# Reading an interface edit by edit: a two-helix grip on a loop-built surface

The target is the Ubiquitin 3 binding protein But2 C-terminal domain-containing protein from Daldinia. The surface covered by the binder is built from loops. One stretch runs from S34 to L40, a second from L120 to L123, and a third from G130 to F135, with Y118, W155 and R160 close by. It mixes greasy side chains (L36, L123, L132), polar ones (N35, Q37, N131) and exposed backbone that can accept or donate hydrogen bonds.

The binder is a 72-residue minibinder. Its helix 1 lies along Q37, G122 and L123, while helix 2 runs past N131, L132, W155 and L36. Every structure and every outcome below was computed by a structure prediction model, not measured, and real binding may differ.

Edits always refer to the binder. Each candidate was made from the incumbent, the best design so far, and compared with it.

Target sequence: MKFLSYTAFGALLATTTLAQDISGSGQIHVVKSSNLQDALPENTIGCLNAQGLFTETDCATFTIRDPKPLTLFLSSETGSCTFQDSTQPANTDSVYGSRLHSHICREDYETKDVDAFYTLNGLDNFLCRGNLNCFYDVKIEPGDNATSLVWEFAWGSQQRDVAEGHTMVMWYWSKV

Starting binder, the first incumbent: SRLEKIADSVVKRVRALFKSDDENGRIAKEMIEQFIYQIRKSADPEEARRLARKFAKNLDEEARDFVESLLD

Computed backbone of the complex, before any changes:
Amino acid sequence: MKFLSYTAFGALLATTTLAQDISGSGQIHVVKSSNLQDALPENTIGCLNAQGLFTETDCATFTIRDPKPLTLFLSSETGSCTFQDSTQPANTDSVYGSRLHSHICREDYETKDVDAFYTLNGLDNFLCRGNLNCFYDVKIEPGDNATSLVWEFAWGSQQRDVAEGHTMVMWYWSKV
Amino acid sequence: SRLEKIADSVVKRVRALFKSDDENGRIAKEMIEQFIYQIRKSADPEEARRLARKFAKNLDEEARDFVESLLD
């Protein structure tokens, strides 16, 4: 093996130990949590598949392209991932999220700045979006091979949690 | 604490937005509202107020006043 490994790159590796390892390839584990304090990767209830849907069995490998602290762009083998595809189902059970479209990864989508994820110190490897939105909303479909739509979480004075039958979750990057 | 580490990250994001313009002022207020909501979900009322004021200490006067308005 040829790693003599130029130890000058040890300094680059030191930067990867600062908090989080968000680069490269990984799975997105879907973690049940309704608050930031209690978010633990051990509370994983499923993962995302190659289309960016929730599943319990068919975890895809995702790639984060050109990682920078505030601009993490997600893709799978199917393509770039987004919540901005207006052809995807809206979250009609949500009072404040009823115009939000479900997550999708697709081949012909060109990534936009609004698609960026970021992480927060103290919330290592959990993916957040936009204006401090670190939670997602899923209506888990029953069945061995079921897939479920995932939305950004939205709340307000008349609905502070997900709708009945929905689960509030977070997304954890599990590097491979 | 974990919430205090998260608060430091949120402060940095809020301050970066205020450097841009008035539209970013609206975005910063939304982030403040979201973070105060998270504090209130994660702590009892007294601890939530303490954490919120500690968070606001690192913001400018307008943002601090906004946080105080959310605590009333």

## I6T/E30S/M31N/Y37D

This candidate carried one edit in helix 1 and three in helix 2. Computed binding went down sharply, and the starting design stayed the incumbent. In that design, I6 packed against the target's L36, G122 and L123, E30 hydrogen-bonded to N131, M31 packed on N131, and Y37 lay against W155 and R160. With all four replaced, the model no longer settled on a reliable placement, so no new contacts can be read. Smaller or more polar side chains probably gave up too much packing, but the four edits were never separated.

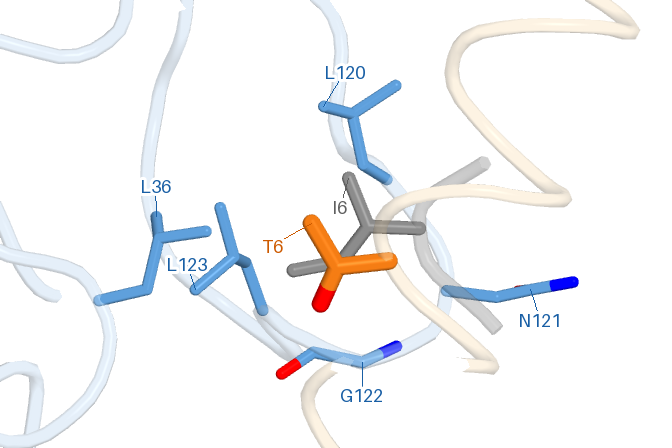
Close-up of I6T, with the old side chain in gray, the new one in orange and the target's L36, L120, N121, G122 and L123 in blue. Only one of the repeated predictions is pictured each time, with dashes for its possible hydrogen bonds; the description keeps to bonds found in a majority of the models.

## E33D

This single edit shortened an acidic side chain in helix 2. The modelled interface was essentially unchanged, and the incumbent stayed. E33 had made only slight contact with the target's W155; D33 formed a salt bridge with R160 instead. Elsewhere, binder Q38 gained packing on N35, while Y37 lost its hydrogen bond to the backbone of R160. One plausible reading is that the new charge pairing and the lost hydrogen bond offset each other.

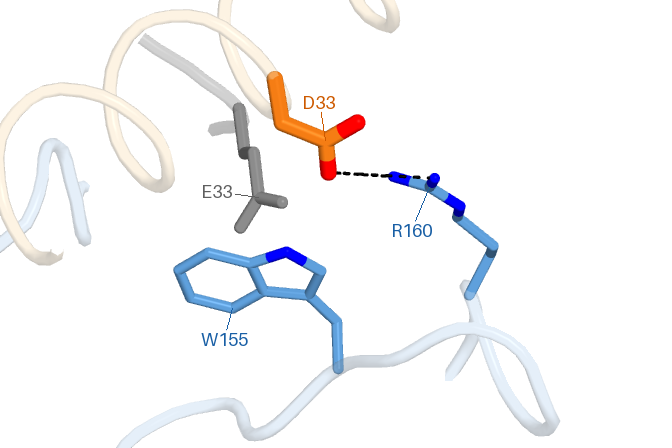
Close-up of E33D beside the target's W155 and R160.

## I27R/D60P

One edit fell near the start of helix 2, the other in a loop away from the target. The modelled interface improved, and this candidate became the incumbent. I27 had only grazed the target's N131, whereas R27 packed against it. The longer, flexible side chain probably reached that residue better. Position 60 touched nothing before or after, and because the two edits came together, its share is unknown. Y37 again lost its hydrogen bond to the backbone of R160, here without preventing a gain.

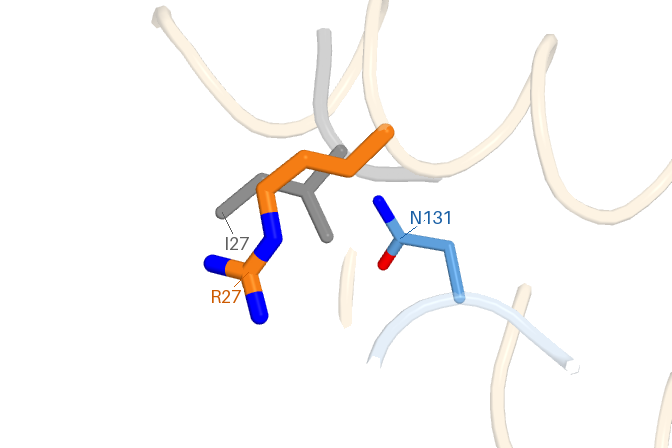
Close-up of I27R beside the target's N131.

## R2A

This edit cut a long, charged side chain at the start of helix 1 down to a methyl group. Computed binding went down by a wide margin, so the incumbent stayed. The side chain of R2 had hydrogen-bonded to the backbone of the target's Q37, A39 and G122, and packed on Q37 and G122. A2 kept only a faint contact with G122, and the whole binder shifted in the model. Alanine has no side-chain group for hydrogen bonding, which likely explains much of the loss.

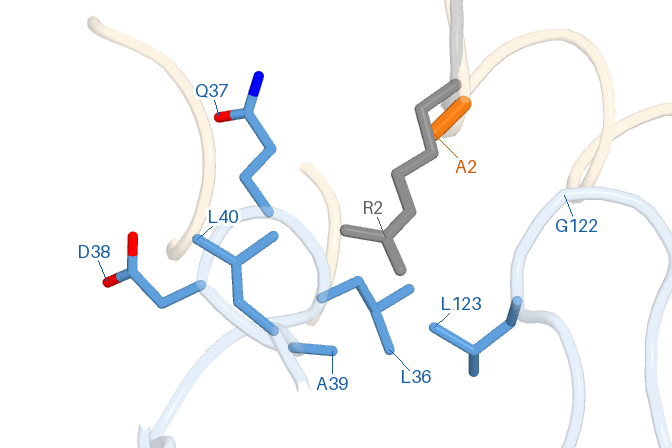
Close-up of R2A with the target's L36, Q37, D38, A39, L40, G122 and L123.

## E30T/Q34R/Y37S/S42V

All four edits lay along helix 2. The modelled interface deteriorated badly, and the incumbent was kept. Before the change, E30 hydrogen-bonded to the target's N131, Q34 bonded to W155 and packed on it and L132, Y37 packed on R160, and S42 packed on Q37. Afterwards the model gave no dependable placement. Losing the charge at 30 and the aromatic ring at 37 may have hurt, but this candidate alone cannot say which edit mattered.

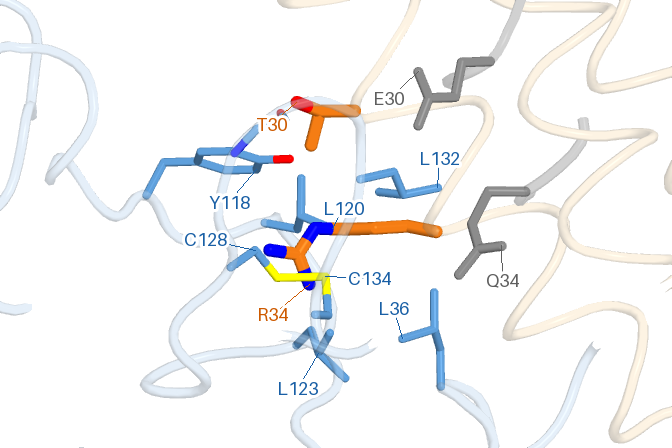
Close-up of Q34R and E30T, with the variant laid onto the earlier design's pose, near the target's L36, Y118, L120, L123, C128, G130, L132 and C134.

## Q34R

Here one edit from the previous candidate stood alone. Computed binding went up, and the candidate became the incumbent. Q34 had packed on the target's L132 and W155 and hydrogen-bonded to W155. R34 gave up that bond, but it made one to the backbone of N131 and added packing on N133 while still covering L132 and W155. Arginine's greater length probably allowed the wider reach. The previous candidate's collapse therefore cannot be blamed on Q34R by itself.

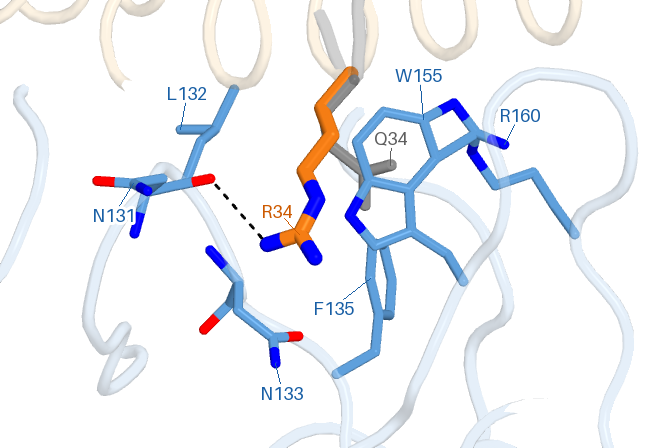
Close-up of Q34R among the target's N131, L132, N133, F135, W155 and R160.

## R27M/F35W

Both edits sat in helix 2. The modelled interface held level, and the incumbent stayed. M27 kept the packing on the target's N131 but lost the hydrogen bond R27 had made there. W35 packed on L132, just as F35 had. R34 also lost its contact with N133. Methionine is still long enough to lie against N131, which may be why the missing hydrogen bond cost so little; a second aromatic ring at 35 likewise kept its contact.

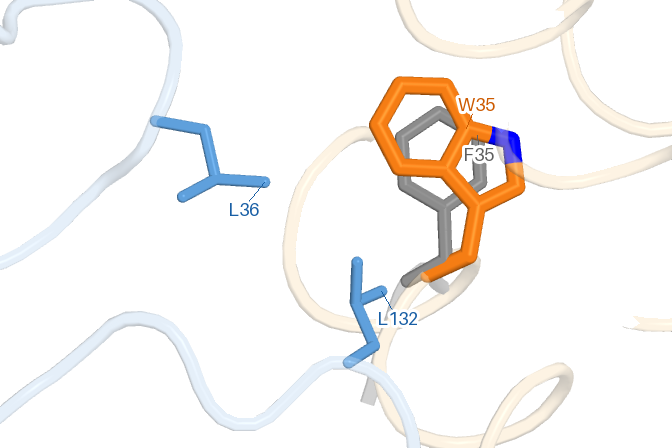
Close-up of F35W beside the target's L36 and L132.

## R2I/R27Q/Q38E/K41N

This candidate joined one helix 1 edit to three in helix 2. Computed binding fell steeply, leaving the incumbent in place. I2 lost every hydrogen bond that R2 had made to the target's backbone and only skimmed L36, Q37 and G122. Q27 still packed on N131 but no longer bonded to it. E38 retained the contacts of Q38, and N41 lost the hydrogen bond of K41 to the backbone of S34. R2A had already proved costly alone, so the missing arginine is a likely contributor, though not a proven sole cause.

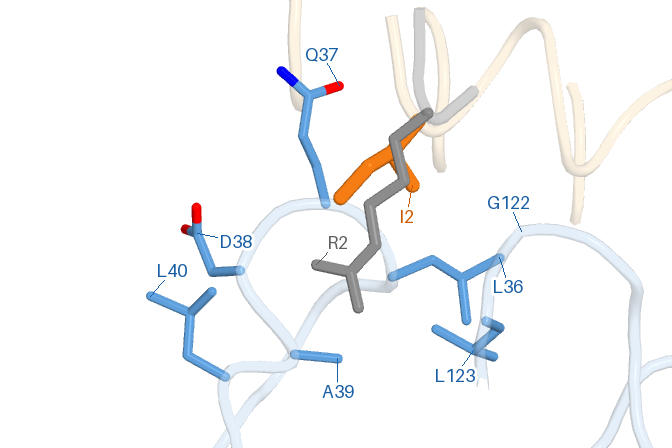
Close-up of R2I with the target's L36, Q37, D38, A39, L40, G122 and L123.

## S42V

This edit replaced a small polar residue near the end of helix 2 with a small greasy one. Computed binding barely moved, and the incumbent stayed. S42 had packed on the target's Q37; V42 kept that contact and added N35. The extra contact is modest and falls on a polar residue, which may be why it brought no visible gain.

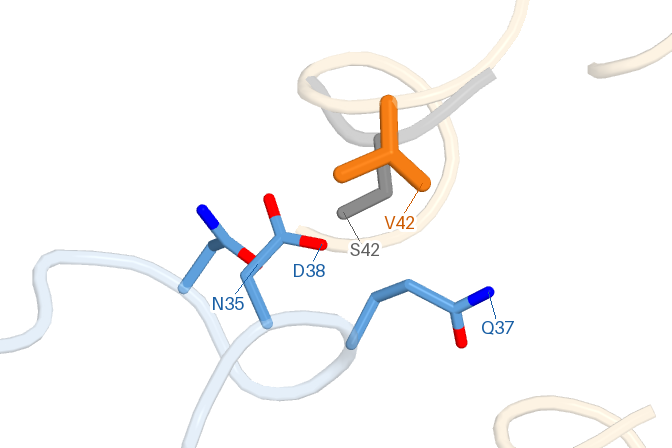
Close-up of S42V beside the target's N35, Q37 and D38.

## K41L

A charged side chain gave way to a greasy one, one position earlier in helix 2. The modelled interface was again about even, so the incumbent stayed. K41 had hydrogen-bonded to the backbone of the target's S34 and packed on N35. L41 cannot make that bond through its side chain, but it still packed on N35. That retained packing may have been enough to cover the loss.

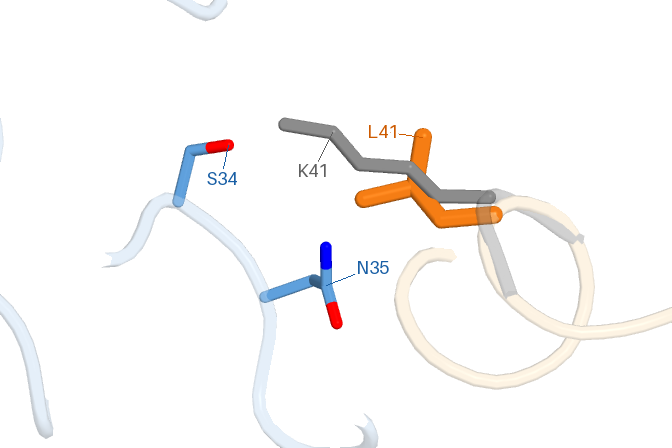
Close-up of K41L beside the target's S34 and N35.

## R2L/L17Q/F35M/S42H

Two edits fell in helix 1 and two in helix 2. The modelled interface deteriorated severely, and the incumbent stayed. R2 had bonded to the backbone of the target's Q37, A39 and G122, F35 had packed on L132, S42 had packed on Q37, and L17 had touched nothing. The model then lost any trustworthy placement. Leucine, like alanine and isoleucine, cannot replace the side-chain hydrogen bonds of R2, a probable part of the trouble, but the other three edits remain unseparated from it.

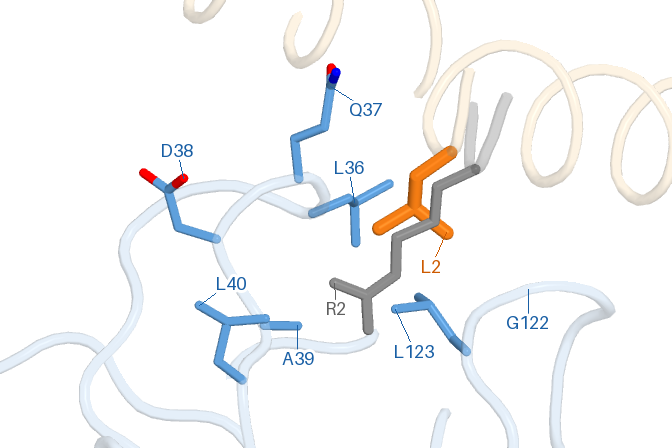
Close-up of R2L with the target's L36, Q37, D38, A39, L40, G122 and L123.

## Q38R

This lone edit put a larger, positively charged side chain in the middle of the helix 2 contact. Computed binding went down, and the incumbent held. Q38 had hydrogen-bonded to the backbone of the target's L36 and packed on N35, L36 and F135. R38 bonded to the backbone of S34 instead and lost N35. K41 lost its own bond to S34, though K41L had shown that this loss could be tolerated. The bulkier arginine probably suited this spot less well than glutamine.

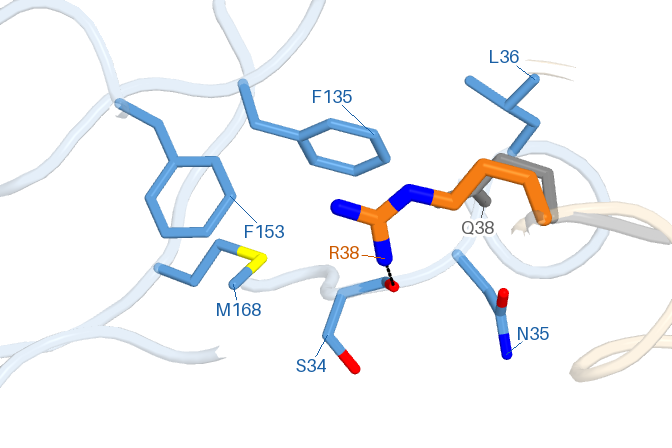
Close-up of Q38R among the target's S34, N35, L36, F135, F153 and M168.

## E30R/E33Q

Two acidic residues of helix 2 were changed together. The modelled interface stayed about where it was, as did the incumbent. E30 had both bonded to and packed on the target's N131; R30 kept the packing alone. E33 had packed on W155, and Q33 made no lasting contact. Contacts from L3 to Q37, R27 to N131 and R34 to N133 also thinned. The contacts suggest a loss that the outcome did not show, and they do not explain why.

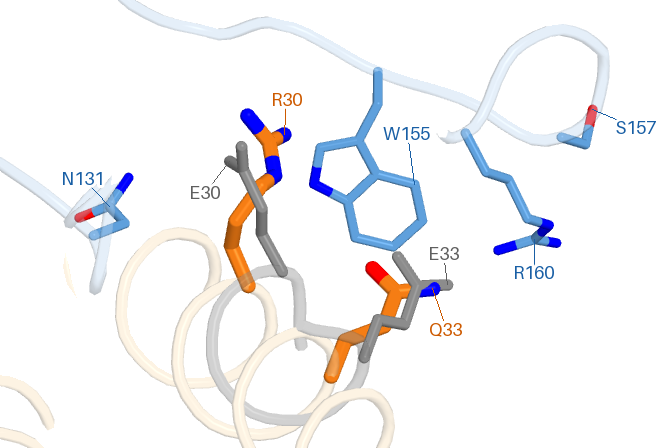
Close-up of E30R and E33Q near the target's N131, W155, S157 and R160.

## L3R/R34K/F35Y/Q38R

This candidate changed one residue in helix 1 and three in helix 2. Computed binding dropped heavily, and the incumbent stayed. R3 still packed on the target's Q37. K34, however, kept only W155, losing L132, N133 and the bond to the backbone of N131. Y35 merely brushed L132, and R38 was left with F135 alone. The binder also shifted. Q38R had been unfavorable by itself, so it may have contributed, but the larger drop cannot be divided among the edits.

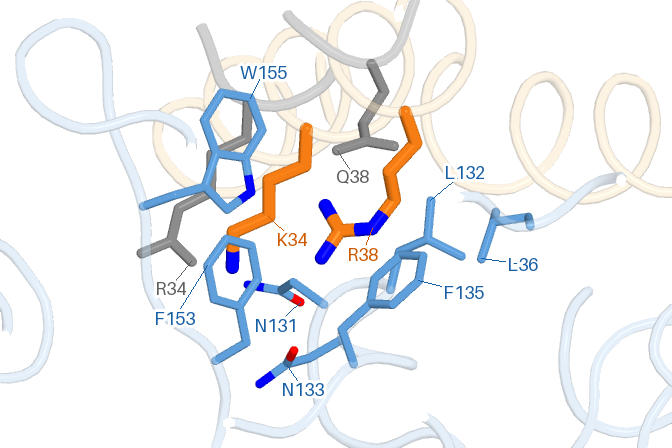
Close-up of Q38R and R34K among the target's L36, N131, L132, N133, F135, F153 and W155.

## S9P

This edit placed a proline within helix 1. The modelled interface came out nearly the same, and the incumbent stayed. S9 had packed on the target's L120 and hydrogen-bonded to the backbone of N121; P9, without a hydroxyl, only grazed both. K5 lost its packing on G122. Meanwhile R2 rearranged: its side chain bonded to the backbone of L36 rather than those of Q37 and G122, its own backbone bonded to Q37, and it packed on L123. Those new contacts may have compensated.

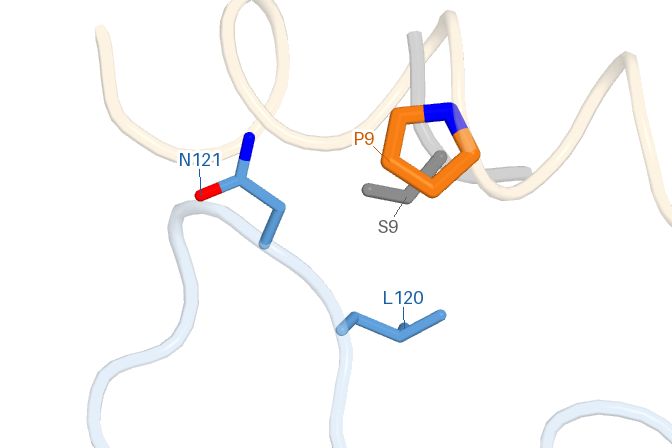
Close-up of S9P beside the target's L120 and N121.

## L3M/D21G/S42V/A43L

Two edits sat at the ends of the contact patch near Q37, one more in helix 1, and one in a distant loop: positions 42 and 43, 3, and 21 respectively. The modelled interface improved, and this candidate became the incumbent. M3 packed on the target's Q37 as L3 had. V42 covered both N35 and Q37, and L43 added a slight touch on Q37 where A43 had made none. G21, like D21, stayed clear of the target. Added greasy surface near Q37 may have helped, but S42V alone had changed little, so the gain needed another edit or a combination.

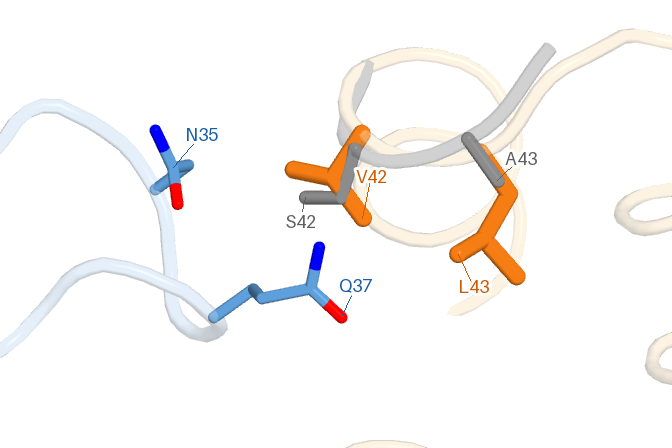
Close-up of S42V and A43L beside the target's N35 and Q37.

## The best design

That last candidate was the best overall. It combined I27R/D60P, Q34R and L3M/D21G/S42V/A43L, and its computed binding was far better than the starting design's.

Final binder: SRMEKIADSVVKRVRALFKSGDENGRRAKEMIERFIYQIRKVLDPEEARRLARKFAKNLPEEARDFVESLLD

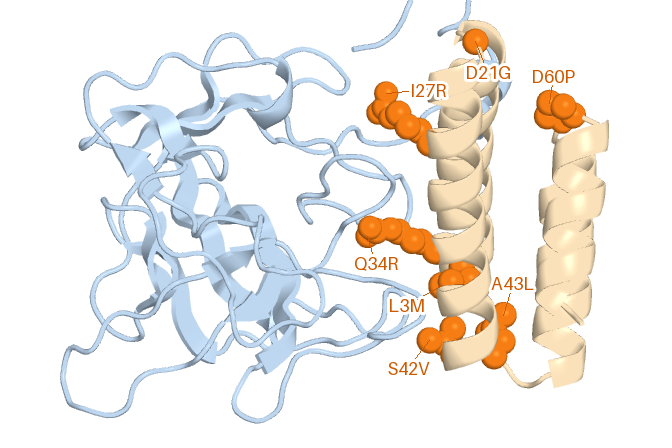
The whole final complex, with the target in pale blue, the binder in pale orange and the side chains that differ from the start as orange spheres.

## What this target wants from a binder

The predictions favor an arginine at position 2 above all. Its side chain meets the exposed backbone of the target's Q37, A39 and G122. Alanine was strongly unfavorable alone, and isoleucine and leucine appeared only in candidates that fell sharply.

Along helix 2, they favor long side chains facing N131 to N133. Arginine at 34 was the clearest single gain, and lysine lost much of its contact, though only in a mixed candidate. At 27, arginine arrived with a gain, but methionine held level alongside F35W, so reach seems to matter more than charge. At 38, glutamine is preferred to arginine; glutamate kept the contacts but was never tested alone. At 35, an aromatic ring against L132 looks sensible: tryptophan was tolerated, while methionine and tyrosine were seen only in failing groups.

Other positions are more forgiving. Aspartate at 33, leucine at 41, valine at 42 and proline at 9 each changed little alone, so a lost or added contact does not reliably foretell the outcome. Position 30 tolerated arginine alongside E33Q, whereas serine and threonine there came only in failing groups.

The main things to avoid are removing the arginine at 2, placing arginine at 38, and stacking several contact-reducing edits at once. Keeping I6 against L36 and L123, and Y37 against W155 and R160, is a reasonable precaution, though neither was tested alone.